# Designing a nanobody against a LytR/AlgR family regulator

How does a binder grip a surface where greasy side chains lie among charged and polar ones? Covering hydrocarbon releases water, but burying a polar group is costly unless it finds a new partner. Our site poses this problem across helices, strands and loops. It belongs to a LytR/AlgR family response regulator transcription factor from Spirosoma, and the sequence may represent just one domain.

Target: MNAPLPPLSKLIKIPGIASPVQSETISHFEGFGNYSRLFFLGKSAPVVVSQTLKLFELQLPNFLRVSKSHLVNPQHIISLDNLKGRSNQLTLSNEVFVPVSRRRIDGIRTQLSVQGVH

Starting nanobody: QVQLVESGGGLVQAGGSLRLSCAASGSLSNALLLGWYRQAPGKQRELVAVIFRSGTKNYADSVEGRSTISSDNAKNTVYLQLSSLKPEDTAVYYCNALYPSGRSRLGHDKYWGQGTQVTVSS

Every structure and outcome here is computed, and none rests on measured binding. Residues are numbered sequentially along each chain, without an antibody numbering scheme. Mutations are always in the binder, and the starting nanobody is our first lead.

## 1. S54H and L106F

Ser54 in CDR2 hydrogen-bonds to the target's Glu24, while Leu106 in CDR3 rests against target Leu80 and Leu112. In the model, these mutations seem to diminish affinity.

His54 retains a bond to Glu24 and reaches target Leu8, but Phe106 trades both leucines for target Pro74. Binder Val50 and Leu98 also lose contacts. Lost hydrophobic packing may be the cost, though we cannot separate the two mutations.

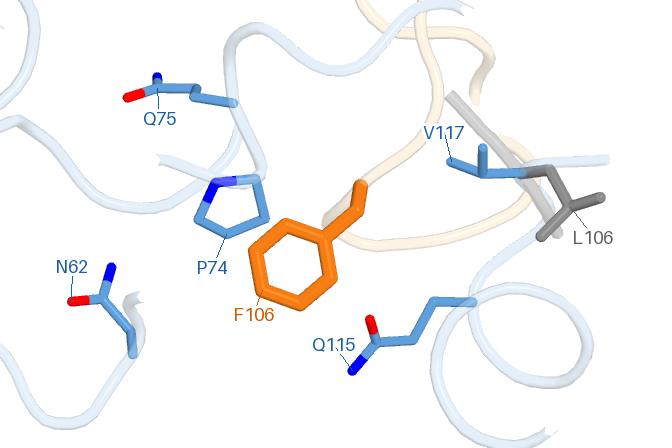
L106F near target Pro74 and Gln75, with the old binder laid onto the new pose, the old side chain gray, the new one orange and target residues blue. The close-ups each come from a single predicted structure, whose polar contacts are dashed; the discussion ignores those that don't recur across predictions.

## 2. L98P

Leu98 in CDR3 leans on the target's Ile78. If we introduce L98P, we see looser predicted binding.

Pro98 only grazes target Ser93, and binder His108 loses its contacts with target Pro74 and Gln75. Proline restricts the backbone and lacks an amide hydrogen, so it may disturb the loop from its base.

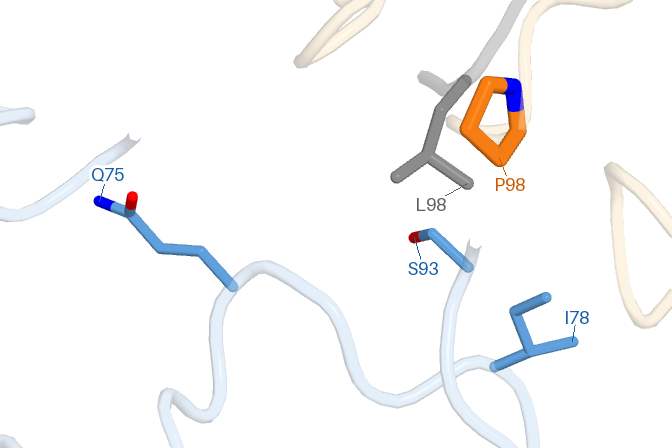
L98P with target Gln75, Ile78 and Ser93.

## 3. R53D, Y59F and G107I

In CDR2, Arg53 touches target Leu8, and the Tyr59 backbone bonds to target Lys43. Gly107 in CDR3 skims target Ile77, Ile78 and Ser79. Compared with the current lead, this mutant produces much looser predicted binding.

It cannot be placed reliably on the target, so we have no contacts to interpret. Asp53 could repel the target's nearby Glu24, but any of the three mutations might be responsible.

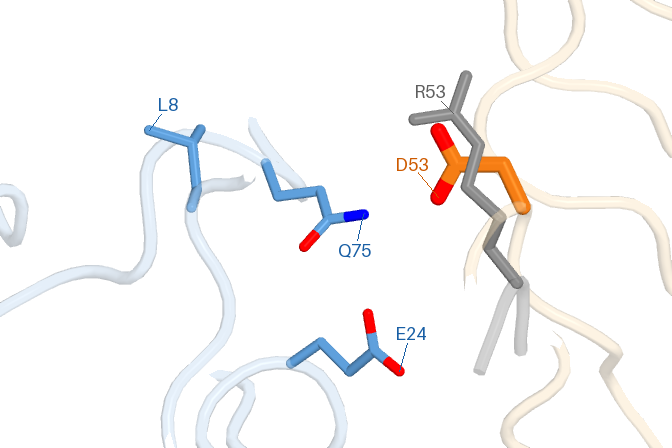
R53D with target Leu8, Glu24 and Gln75.

## 4. F52T, G107T and K110E

Phe52 in CDR2 covers target Glu24, Thr25 and Leu41. In CDR3, Gly107 makes little contact, while Lys110 touches target Ile78 and bonds to the backbone of target Ser93. Following these mutations, computed binding is greatly reduced.

Again, no dependable arrangement emerges. Removing a broad aromatic face and reversing a charge are both plausible causes.

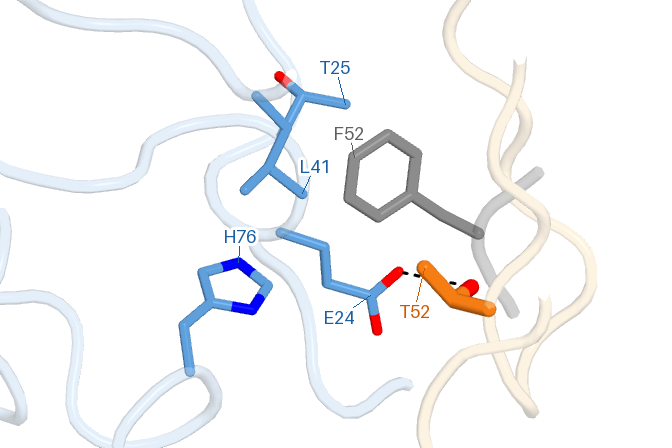
F52T with target Glu24, Thr25, Leu41 and His76.

## 5. L34M, T56V and G107L

Leu34 in CDR1 has no regular target partner, Thr56 in CDR2 touches target Thr25, and Gly107 has no side chain to offer. After these mutations, the predicted affinity is higher.

Met34 stays out of contact, Val56 adds target Gln22, and Leu107 settles against target Ser79 and Leu112. Binder Ser104 also gains a bond to the Leu112 backbone. Filling the space beside glycine is an attractive explanation, although the benefit belongs to the set. Leucine branches farther from the backbone than isoleucine or threonine, which may help it fit. All three mutations go forward.

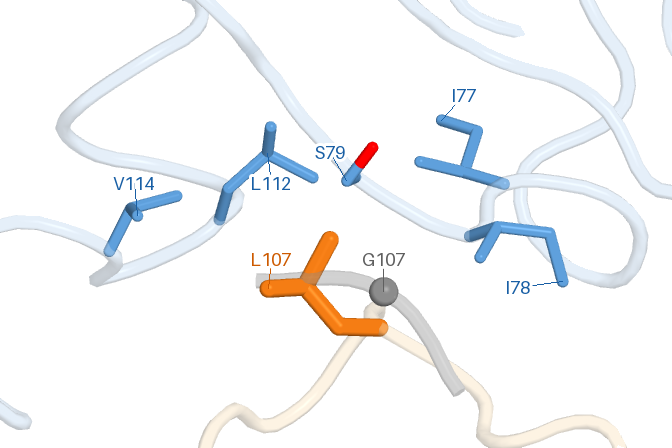
G107L with target Ile77, Ile78, Ser79, Leu112 and Val114.

## 6. L32N, N58A and R105L

Leu32 in CDR1 touches target Pro6. Asn58 in CDR2 bonds to the backbone of target Leu41 and meets Gly42 and Lys43 beside it. Arg105 in CDR3 brushes target Gln111 and Leu112. These mutations seem to leave modelled affinity about intact.

The binder shifts position. Asn32 finds no partner and Ala58 makes little contact, but Leu105 gains packing and a backbone bond with target Leu80. That may offset contacts lost around target Leu41. We keep the current lead.

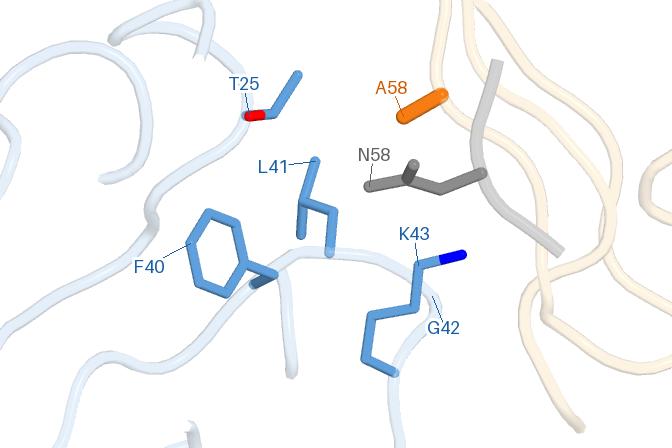
N58A with target Thr25, Phe40, Leu41, Gly42 and Lys43.

## 7. L33F

Leu33 in CDR1 sits against the target's Leu41. If we introduce L33F, we see tighter predicted binding.

Phe33 keeps Leu41 and also reaches target His76 and Ser93. The ring probably spans a space that leucine only partly fills. Since this mutation comes alone, we can credit it directly, and it joins the lead.

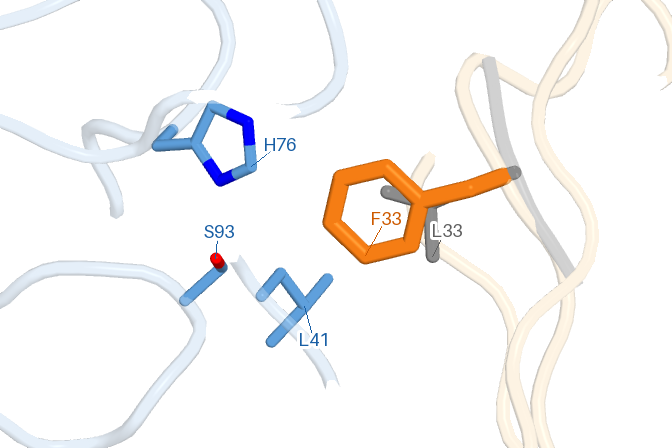
L33F with target Leu41, His76 and Ser93.

## 8. G102R

Gly102 in CDR3 has only glancing contact with target Gln115. Compared with the current lead, G102R produces roughly equivalent predicted binding.

Arg102 merely brushes target Gln115, Gly116 and Val117. A salt bridge from binder Arg45 to target Glu95 appears elsewhere, without evident benefit. The new side chain probably remains mostly in water, and we leave it behind.

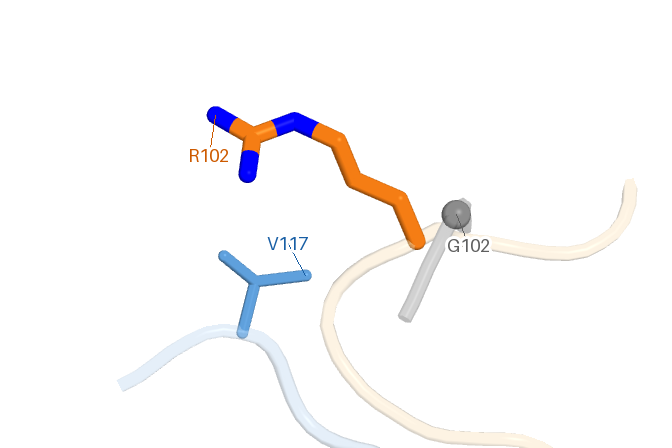
G102R with target Val117.

## 9. V56A

Val56 in CDR2 lies against target Gln22 and Thr25. Following V56A, computed binding is essentially unaltered.

Ala56 keeps Gln22 and gives up Thr25, suggesting that the latter contact contributes little. Valine stays in the lead, but it now looks a less likely source of the gain in mutant 5.

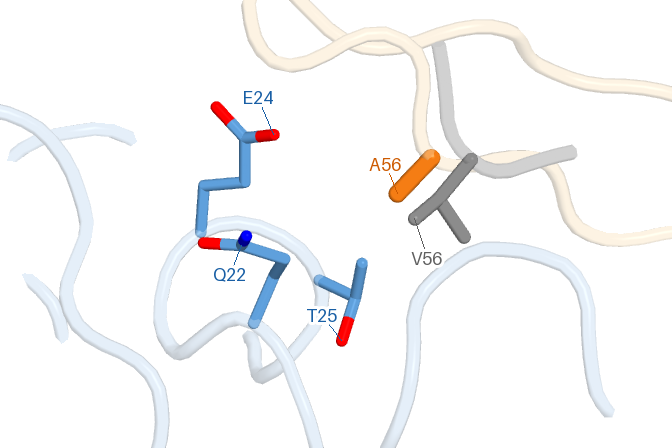
V56A with target Gln22, Glu24 and Thr25.

## 10. F33S

The binder's Phe33 spans target Leu41, His76 and Ser93. After F33S, the predicted affinity is much lower.

Ser33 holds none of these partners, and CDR2 loses contacts too, including the backbone bond from binder Ser54 to target Glu24. New contacts elsewhere do not compensate. The ring likely both fills space and steadies the neighboring loop against the target.

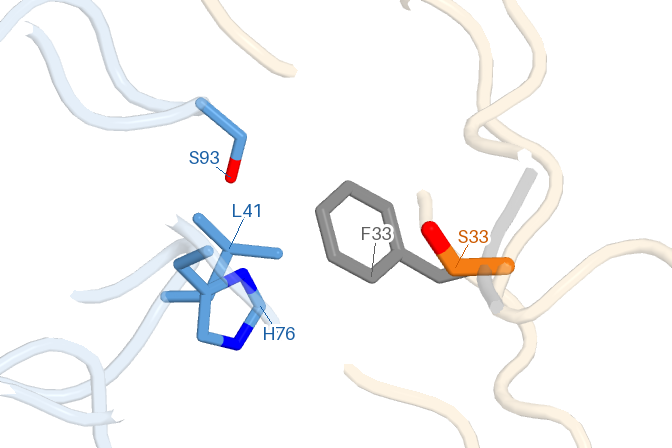
F33S with target Leu41, His76 and Ser93.

## 11. S104W and H108W

In CDR3, Ser104 bonds to the backbone of target Leu112. His108 touches target Gln75 and bonds to the backbone at target Pro74 and Ile77. In the model, these mutations seem to diminish affinity.

Trp104 exchanges its hydrogen bond for packing against target Leu112 and Ser113. Trp108 keeps most of histidine's contacts and reaches target Pro6, while neighboring binder residues gain partners. The contacts do not readily explain the decline, although two bulky rings might strain the loop.

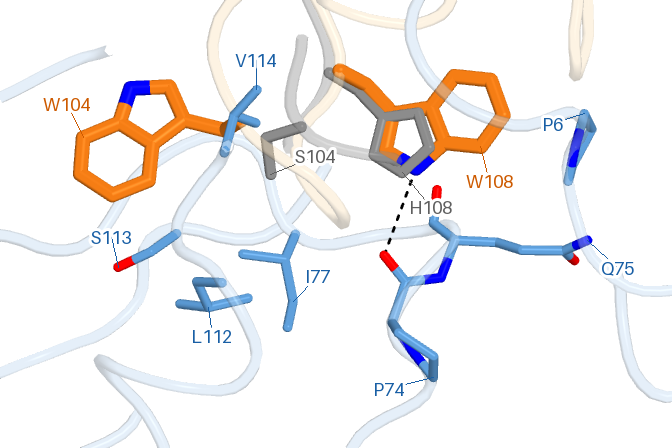
S104W and H108W with target Pro6, Pro74, Gln75, Ile77, Leu112 and Ser113.

## 12. L32N and K110Q

In the current lead, Leu32 touches target Gln75, and Lys110 bonds to the backbone of target Ser93. If we introduce L32N and K110Q, we see tighter predicted binding.

Asn32 bonds to the Gln75 backbone, and Gln110 lies against target Ile78. The binder's framework residues Tyr37 and Leu47 gain target Asn94, and binder Leu98 reaches target His76. Neutral amides may suit these partly covered positions. Asn32 has no partner in mutant 6, so its role appears to depend on context. Both mutations go forward, with neither isolated as the cause.

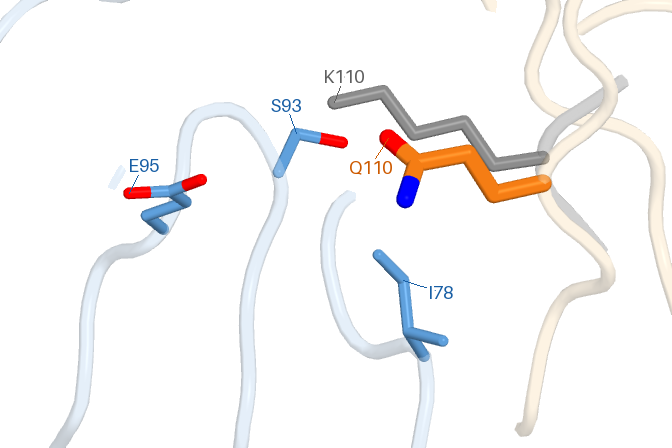
K110Q with target Ile78, Ser93 and Glu95.

## 13. F33R and F52Y

The binder's Phe33 and Phe52 share target Leu41. The first also covers target His76 and Ser93, and the second target Glu24 and Thr25. Compared with the current lead, this mutant produces far looser predicted binding.

Arg33 bonds to Ser93, and Tyr52 bonds to the Glu24 backbone while touching His76. Neither covers Leu41. The new hydrogen bonds apparently cannot repay that lost packing.

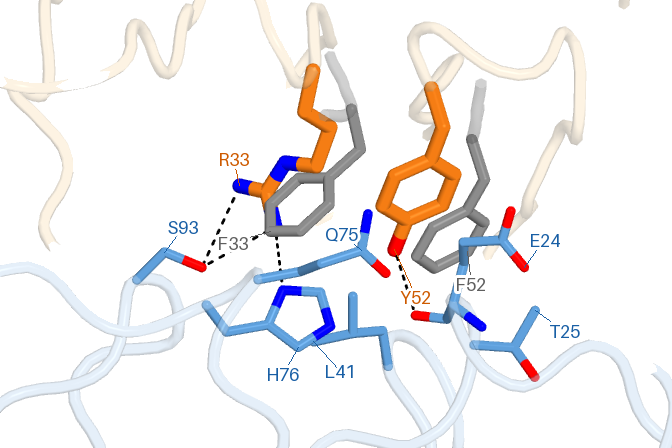
F33R and F52Y with target Glu24, Thr25, Leu41, His76 and Ser93.

## 14. F52N and L106W

Phe52 lies over target Glu24, Thr25 and Leu41, and Leu106 nestles against target Pro74, Gln111 and Leu112. Following these mutations, computed binding is sharply reduced.

Trp106 keeps the same neighbors, now bonding to the Gln111 backbone, while Asn52 offers only a bond to Glu24. Binder Phe33 loses target Leu41 and Ser93 although it is unchanged. This suggests that the two phenylalanines work together, though tryptophan may share the blame.

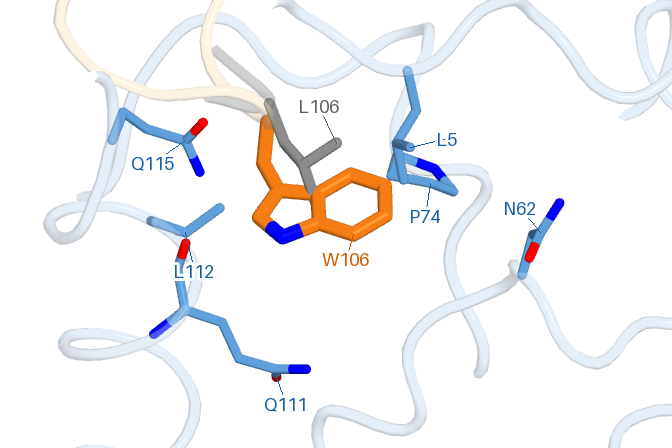
L106W with target Pro74, Gln111 and Leu112.

## 15. F33A, R53W and Y59S

Phe33 contacts target Leu41, His76 and Ser93. Arg53 now only skirts target Leu8 and Glu24, and Tyr59 bonds through its backbone to target Lys43. After these mutations, the predicted affinity is lower.

Ala33 loses all three partners. Trp53 finds target Pro7 and Ser9, and Ser59 preserves the backbone bond, which needs no particular side chain. The missing ring is the likeliest cause. Tryptophan's contacts may soften a loss that is milder than with F33S.

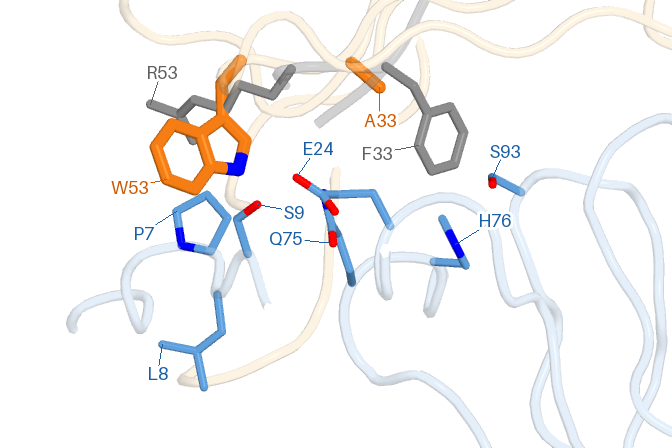
F33A and R53W with target Pro7, Leu8, Ser9, His76 and Ser93.

## 16. F52S and R53Y

Phe52 rests on target Glu24, Thr25 and Leu41, while Arg53 scarcely reaches target Leu8 and Glu24. In the model, these mutations seem to diminish affinity greatly.

Ser52 bonds to Glu24, and Tyr53 makes only faint contact with Leu8. Binder Phe33 again loses target Leu41 and Ser93. As in mutant 14, removing one ring appears to unseat the other.

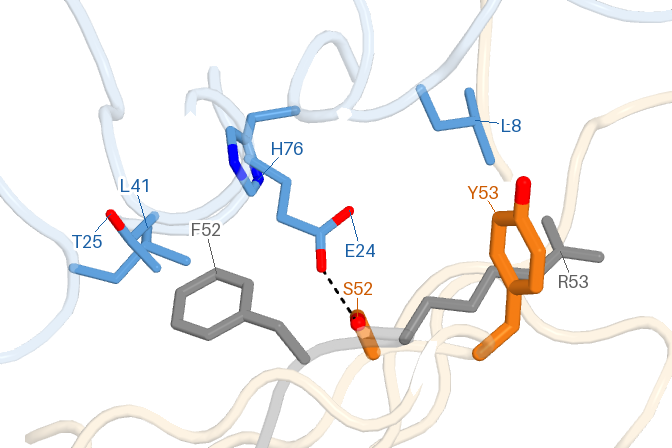
F52S and R53Y with target Leu8, Glu24, Thr25, Leu41 and His76.

## What this target wants

The best design overall is mutant 12, which carries L32N, L33F, L34M, T56V, G107L and K110Q. Its interface is modelled with confidence, and it is predicted to bind far better than the starting nanobody.

Final nanobody: QVQLVESGGGLVQAGGSLRLSCAASGSLSNANFMGWYRQAPGKQRELVAVIFRSGVKNYADSVEGRSTISSDNAKNTVYLQLSSLKPEDTAVYYCNALYPSGRSRLLHDQYWGQGTQVTVSS

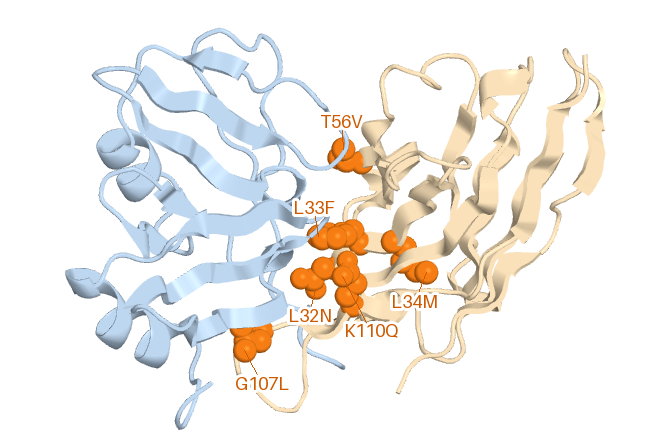
The final complex, with the target pale blue, the binder pale orange and side chains that differ from the start as orange spheres.

The predictions favor a hydrophobic cover for target Leu41, made of binder Phe33, Leu47, Val50 and Phe52. The evidence is most direct at position 33, where phenylalanine outperforms leucine and serine. Every mutant replacing Phe52 fares much worse, even with tyrosine, although each carries other mutations.

They also favor aliphatic packing from CDR3, with Leu98 against target His76 and Ile78, and Leu106 and Leu107 against target Leu112. Neutral amides at binder positions 32 and 110 are favored as a pair. Around this packing, the best model retains hydrogen bonds from binder Ser54 to target Glu24, and from binder Asn58, Ser104 and His108 to the target backbone. Binder Arg45 and Glu64 form salt bridges with target Glu95 and Lys43, respectively. Binder positions 56 and 102 tolerate the substitutions tried.

The predictions argue against proline at binder position 98 and, less directly, against large rings at 104, 106 and 108. Above all, they argue against trading either phenylalanine over target Leu41 for a small or polar side chain, even one that makes a new hydrogen bond.